Biochemist: The target's only phenylalanine sits in a strand at the binding site, between a valine and an isoleucine. The protein is a YlxR family member from Propionibacteriaceae, and its partner here is a helical minibinder.

Target sequence: MPTRTCVGCRVAAEQDELTRIVVSDGVFIVDAARRLPGRGAYVHPGCVAQAIRSRGVQRTLKVAAVPSDQLDELLRGLAAGSAV

Starting binder: PTLREDLRRSIRQIRRLVEKRPPDVVINYVAMLIRMIIRRGREAGASAETVEAVVIELIKSAYKLLAEKARREAQQ

Predicted structure:
Amino acid sequence: MPTRTCVGCRVAAEQDELTRIVVSDGVFIVDAARRLPGRGAYVHPGCVAQAIRSRGVQRTLKVAAVPSDQLDELLRGLAAGSAV
Amino acid sequence: PTLREDLRRSIRQIRRLVEKRPPDVVINYVAMLIRMIIRRGREAGASAETVEAVVIELIKSAYKLLAEKARREAQQ
């Protein structure tokens, strides 16, 4: 199982402990099957607050590091559920 | 932006995703949009009836787009 670094806590973890997020047609989406093309950002469901504060998803995906209501709502949904 | 503007934008984005992504990805995106519409409606003081109408229309539009794509693929 590959390891990835969580964009929130910056600690390496096995990929299946993390949620993969990608950009598709200008919006952020969850890649639950980990099969979508492109660069991925990985985050623990428990590290959502840190990921929002740091803009780690935007920086990892090489998009503007500005607030995104859509992304923040996506991330809060991960914290409410343990998995996507 | 109003909830109706959010709805129009959301339908446009769903249409693009339906053409490029599998249905489970589209369904997960719609679920996020529902949560966002409910939260924005609460923050704007919109009535429950107004929020419900927007959410129902979003679901119907998403289903129609997914069903249309499935029919096209079955004809190929």
């Amino acid at each position: 199982m590959p390891t990835r670094t969580c964009v929130g806590c910056r600690v390496a973890a096995e990929q299946d402990e993390l949620t993969r997020i990608v950009v598709s047609d200008g919006v952020f989406i969850v890649d639950a099957a980990r099969r979508l093309p492109g660069r991925g950002a990985y985050v623990h469901p428990g590290c959502v607050a840190q990921a929002i504060r740091s803009r780690g998803v935007q920086r990892t995906l090489k998009v503007a590091a500005v607030p995104s209501d859509q992304l923040d709502e996506l991330l809060r949904g991960l914290a409410a559920g343990s998995a996507v | 932006p109003t909830l109706r503007e959010d709805l129009r934008r959301s339908i446009r984005q769903i249409r693009r995703l339906v053409e490029k992504r599998p249905p489970d990805v589209v369904i997960n995106y719609v679920a996020m949009l529902i949560r966002m519409i409910i939260r924005r409606g609460r923050e704007a003081g919109a009535s429950a009836e107004t929020v419900e109408a927007v959410v129902i229309e979003l679901i119907k539009s998403a289903y129609k787009l997914l069903a249309e794509k499935a029919r096209r693929e079955a004809q190929q």

Structural biologist: All the structures and binding effects here come from computation, not measurement. The starting binder has no reliably predicted placement on the target.

Biochemist: The first trial puts glycine in place of Arg35, in the binder's second helix. Is predicted binding increased, decreased or unchanged?

Structural biologist: Decreased. Neither version docks convincingly, so contacts can't explain it, though glycine does tend to destabilize helices.

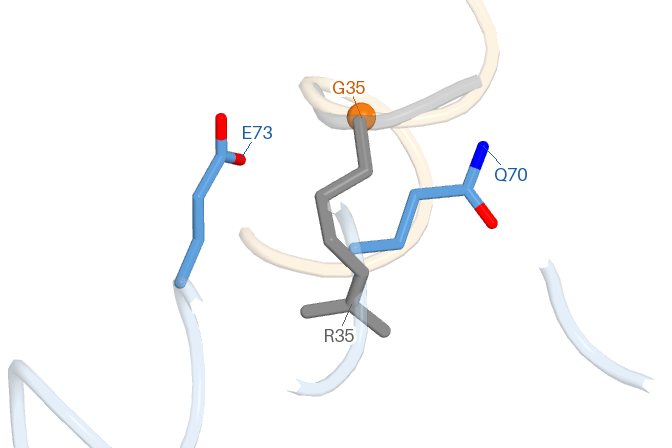
Glycine (orange) in place of binder Arg35 (gray), near target Gln70 and Glu73 (blue), with the old binder overlaid on the new pose. In every panel, a dashed line is a polar contact in that particular model; the text goes by what most predictions agree on, which may be fewer bonds.

Biochemist: Is phenylalanine in place of Arg39, one turn along, worth pursuing?

Structural biologist: No, it's predicted to bind worse. An aromatic ring replaces a positive charge, and the binder's placement stays uncertain.

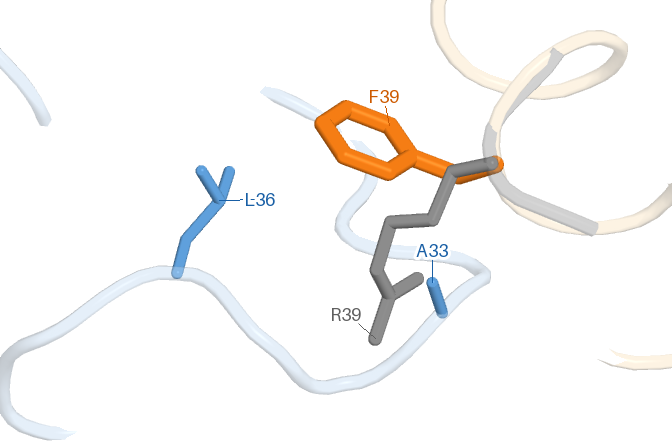
Phenylalanine in place of binder Arg39, near target Ala33 and Leu36, with the old binder overlaid on the new pose.

Biochemist: Does isoleucine in place of Pro22, in the loop after the first helix, compromise binding?

Structural biologist: Yes, the prediction is worse. Proline may help shape that turn, but there are no dependable contacts to compare.

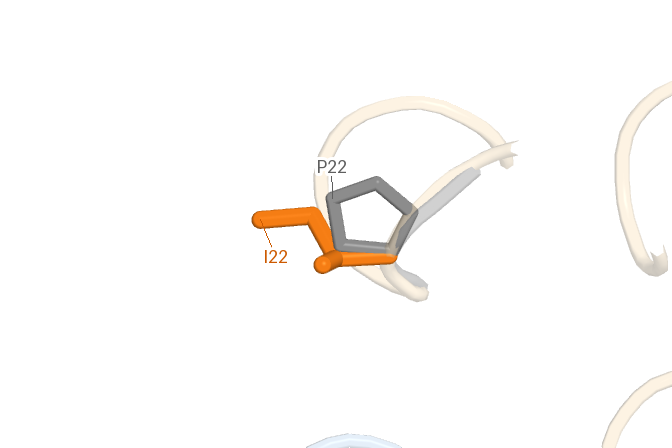
Isoleucine in place of binder Pro22, with the old binder overlaid on the new pose and no target residue close enough to draw.

Biochemist: Any benefit from methionine in place of Arg35?

Structural biologist: None, it's a predicted liability, with docking still unresolved. Methionine suits helices, so helix stability alone seems unlikely to explain both losses here. The charge may matter.

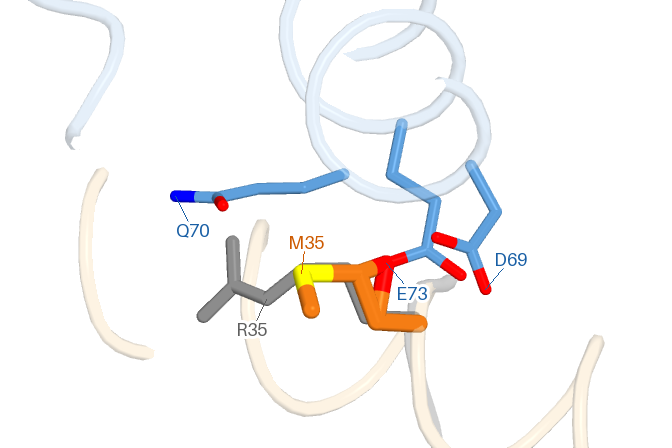
Methionine in place of binder Arg35, near target Asp69, Gln70 and Glu73, with the old binder overlaid on the new pose.

Biochemist: True or false: histidine in place of Tyr29, in the second helix, weakens binding.

Structural biologist: False, predicted binding barely shifts. The smaller polar ring leaves the placement just as doubtful, so we keep the starting binder.

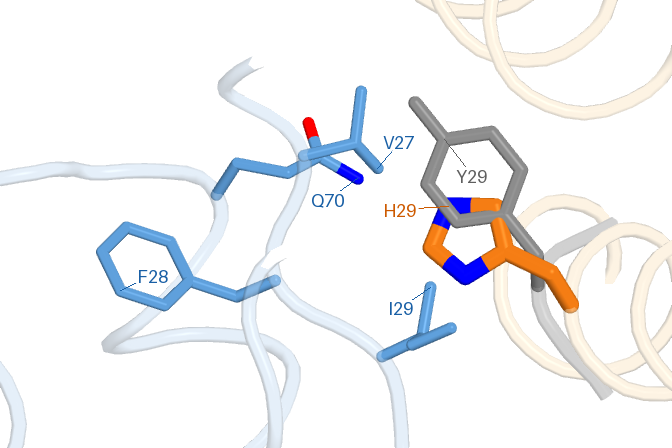
Histidine in place of binder Tyr29, with target Val27, Phe28, Ile29 and Gln70.

Biochemist: Does tyrosine in place of Arg39 undermine the working design?

Structural biologist: Yes, it's expected to bind worse, again without a trustworthy arrangement. Both aromatics lose here, perhaps for want of arginine's charge or flexibility.

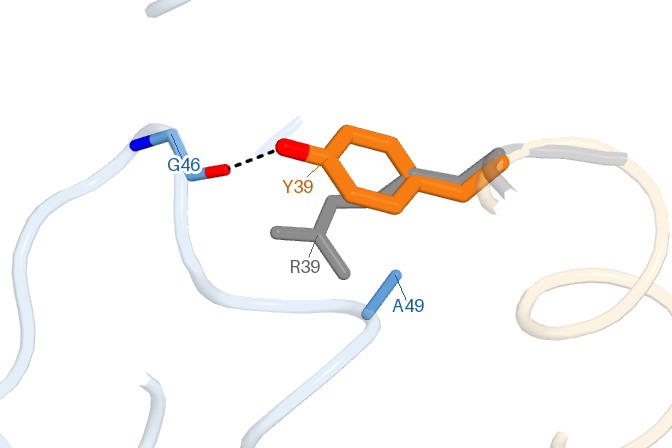
Tyrosine in place of binder Arg39, near target Gly46 and Ala49, with the old binder overlaid on the new pose.

Biochemist: How would you classify phenylalanine in place of Leu17, in the first helix?

Structural biologist: As a decrease in predicted binding. The ring is still hydrophobic but bulkier, and the complex is too uncertain to show whether crowding is responsible.

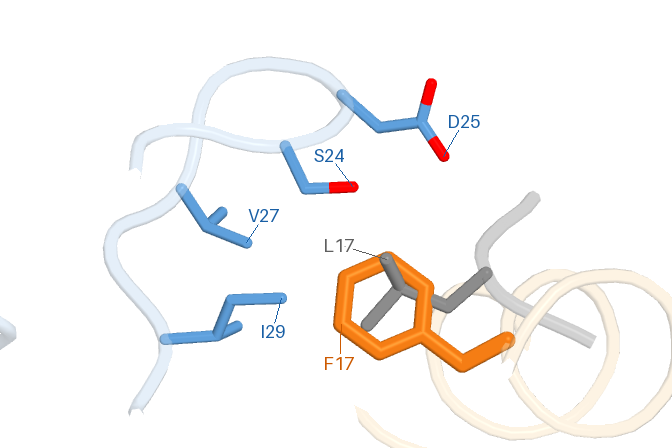
Phenylalanine in place of binder Leu17, with target Ser24, Asp25, Val27 and Ile29.

Biochemist: Is tyrosine in place of Lys20, near that helix's end, worth pursuing?

Structural biologist: No, modelled binding falls. The positive charge goes, and no credible interface emerges.

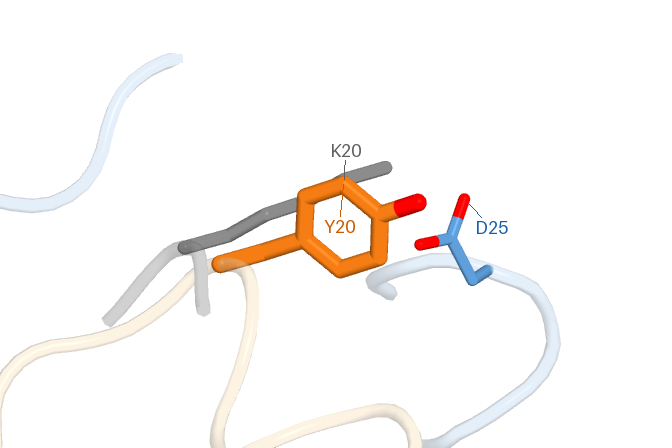
Tyrosine in place of binder Lys20, with target Asp25.

Biochemist: Does leucine in place of Lys20 compromise binding?

Structural biologist: It does in the prediction, and docking remains unsettled. Two differently shaped neutral residues both lose, which suggests lysine's charge is useful.

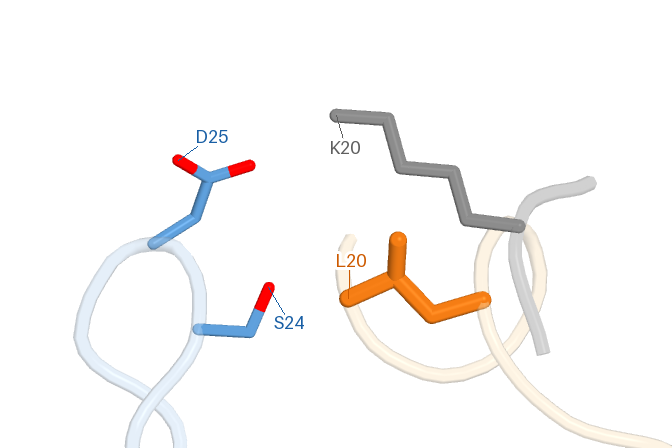
Leucine in place of binder Lys20, with target Ser24 and Asp25.

Biochemist: Any benefit from tyrosine in place of Arg35?

Structural biologist: No, a computed loss, with no firm placement. Tiny, flexible and aromatic replacements all trail arginine, and all lack its charge. The starting binder remains the working design.

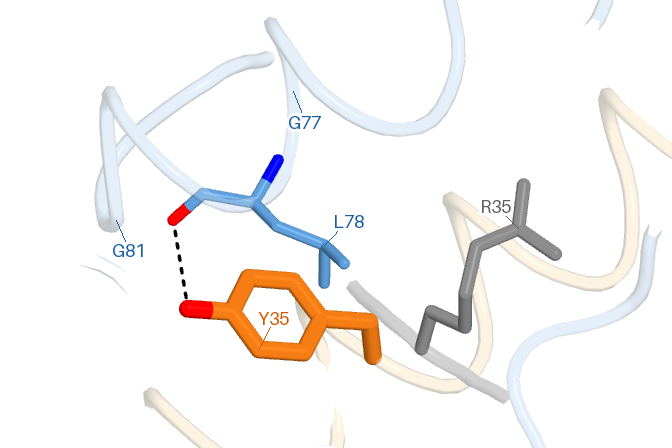
Tyrosine in place of binder Arg35, near target Gly77, Leu78 and Gly81, with the old binder overlaid on the new pose.

Biochemist: True or false: lysine in place of Arg40, in the second helix, makes a weaker binder.

Structural biologist: False, it's predicted to be far stronger. The binder now takes a definite position, with Lys40 forming a salt bridge to Asp69 on a target helix. Both side chains are positive, so lysine's shorter reach or smaller tip may fit that acid better. This becomes the working design.

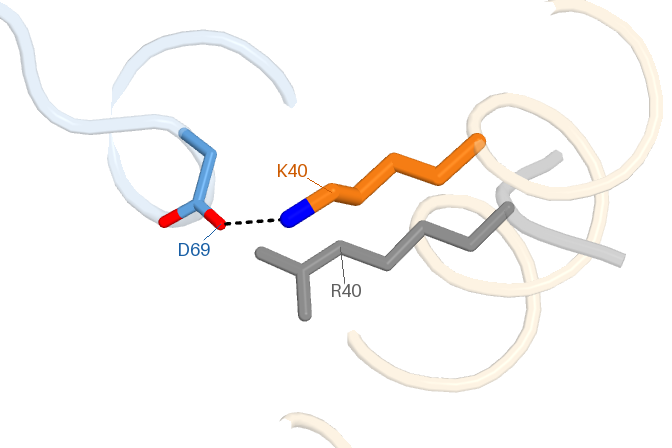
Lysine in place of binder Arg40, with target Asp69.

Biochemist: Does alanine in place of Val25, early in the second helix, undermine that design?

Structural biologist: Yes, severely, by prediction. Valine only grazes target Ile29, and alanine makes no lasting contact. Three other links vanish too: binder Arg9's salt bridge to target Asp69, and the hydrogen bonds from binder Arg21 to target Ser24 and binder Tyr29 to target Gln70. Valine's bulk probably helps seat the whole interface, so it stays.

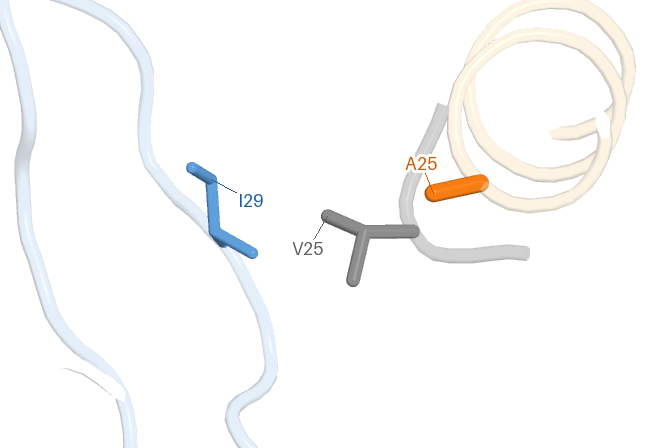
Alanine in place of binder Val25, with target Ile29.

Biochemist: With phenylalanine in place of Tyr29, does binding rise, fall or hold?

Structural biologist: It rises in the prediction. Tyrosine rests against target Val27 and hydrogen-bonds to Gln70. Phenylalanine gives up that bond but lies against both Val27 and Ile29, while binder Val25 settles more fully onto Ile29. This hydrophobic strand seems to favor a nonpolar ring, although the neutral histidine result, from before the binder docked, offers little comparison. Phe29 is carried forward.

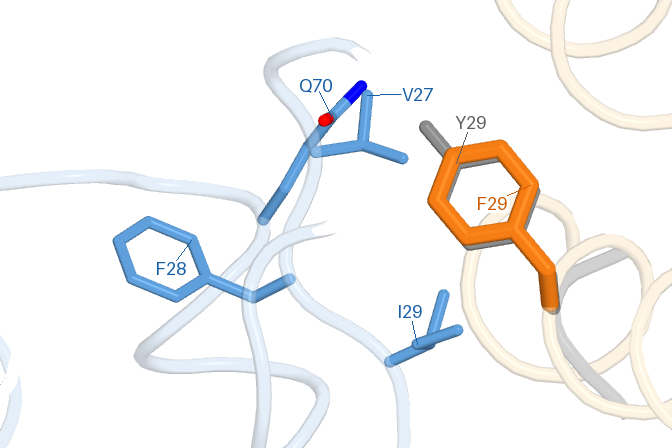
Phenylalanine in place of binder Tyr29, with target Val27, Phe28, Ile29 and Gln70.

Biochemist: Is glutamate in place of Pro23, at the start of the second helix, worth pursuing?

Structural biologist: Yes, it's predicted to bind better. Neither residue touches the target consistently, so contacts don't explain the gain. A negative charge can stabilize a helix's amino end, which might help. Glu23 joins the working design.

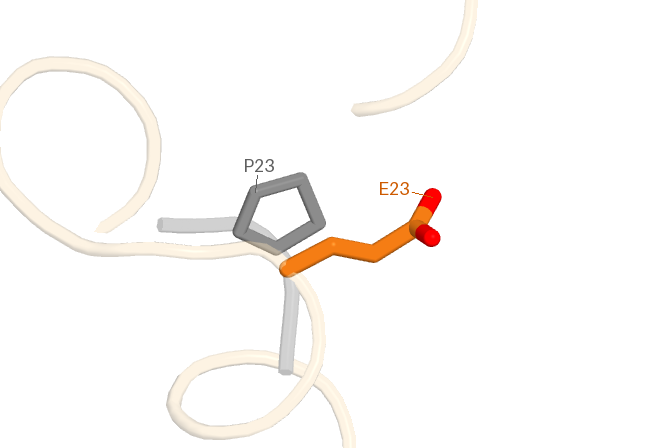
Glutamate in place of binder Pro23, with no target residue close enough to draw.

Biochemist: Does proline in place of Lys40 compromise binding?

Structural biologist: Yes, the predicted loss is large. The salt bridge to target Asp69 goes, and the binder no longer docks reliably. Proline both removes the charge and tends to break helices, and this trial can't separate those effects. We keep lysine.

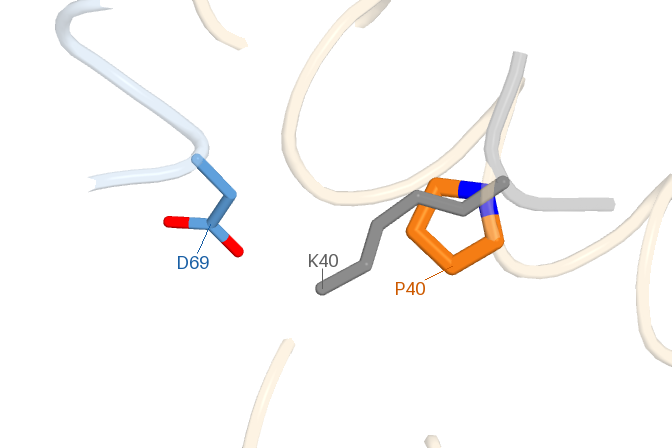
Proline in place of binder Lys40, near target Asp69, with the variant overlaid on the earlier design's pose.

Biochemist: Any benefit from isoleucine in place of Leu17?

Structural biologist: None, it's a major predicted liability. Leucine nestles against target Ile29, whereas isoleucine only brushes Ser24, Val27 and Ile29. Binder Arg21 gains contact with Ile29, but that doesn't compensate. Since phenylalanine also loses, leucine's particular shape seems to matter beyond its hydrophobicity.

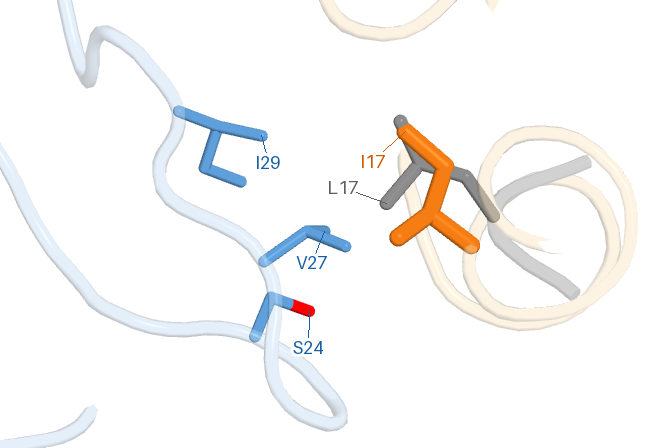
Isoleucine in place of binder Leu17, with target Ser24, Val27 and Ile29.

Biochemist: Which design comes out best overall?

Structural biologist: The one carrying Lys40, Phe29 and Glu23. It's predicted to bind far better than the start, with a confidently modelled interface.

Final binder: PTLREDLRRSIRQIRRLVEKRPEDVVINFVAMLIRMIIRKGREAGASAETVEAVVIELIKSAYKLLAEKARREAQQ

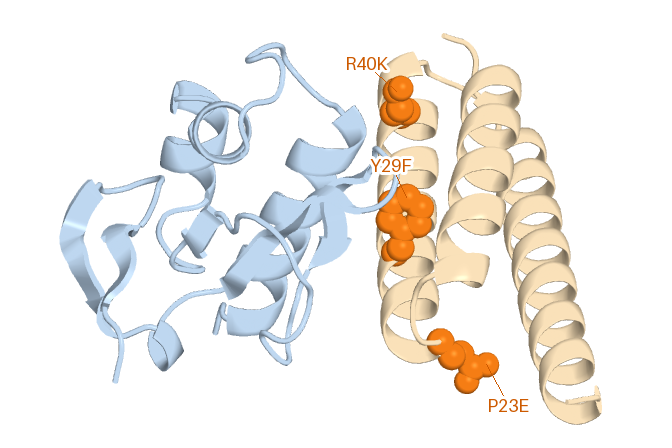
The whole final complex, with the target pale blue, the binder pale orange and the side chains that differ from the start as orange spheres.

Biochemist: So what does this target want from a binder?

Structural biologist: The predictions favor a hydrophobic center bordered by positive charges. On the target's strand, Ile29 meets binder Leu17 and Val25, and Val27 meets Phe29 and Gln13. The target's helix takes binder Met32, Leu33 and Met36 around Gln70, which also hydrogen-bonds to Gln13.

Around that center, the target's acids pair with basic side chains: Asp69 with Arg9 and Lys40, Glu73 with Arg35 and Arg39, and Asp25 with Lys20. Binder Arg21 hydrogen-bonds to target Ser24 and leans on Leu36. Two like-charge pairings remain, binder Asp6 near target Asp69 and binder Arg39 near target Arg76, and their cost is unknown.

The predictions also favor lysine over arginine at binder position 40, and glutamate at 23, outside the interface. They argue against proline at 40, shrinking Val25 or reshaping Leu17. More tentatively, since those trials lack a reliable complex, they favor keeping Pro22 and avoiding neutral side chains at 20, 35 and 39.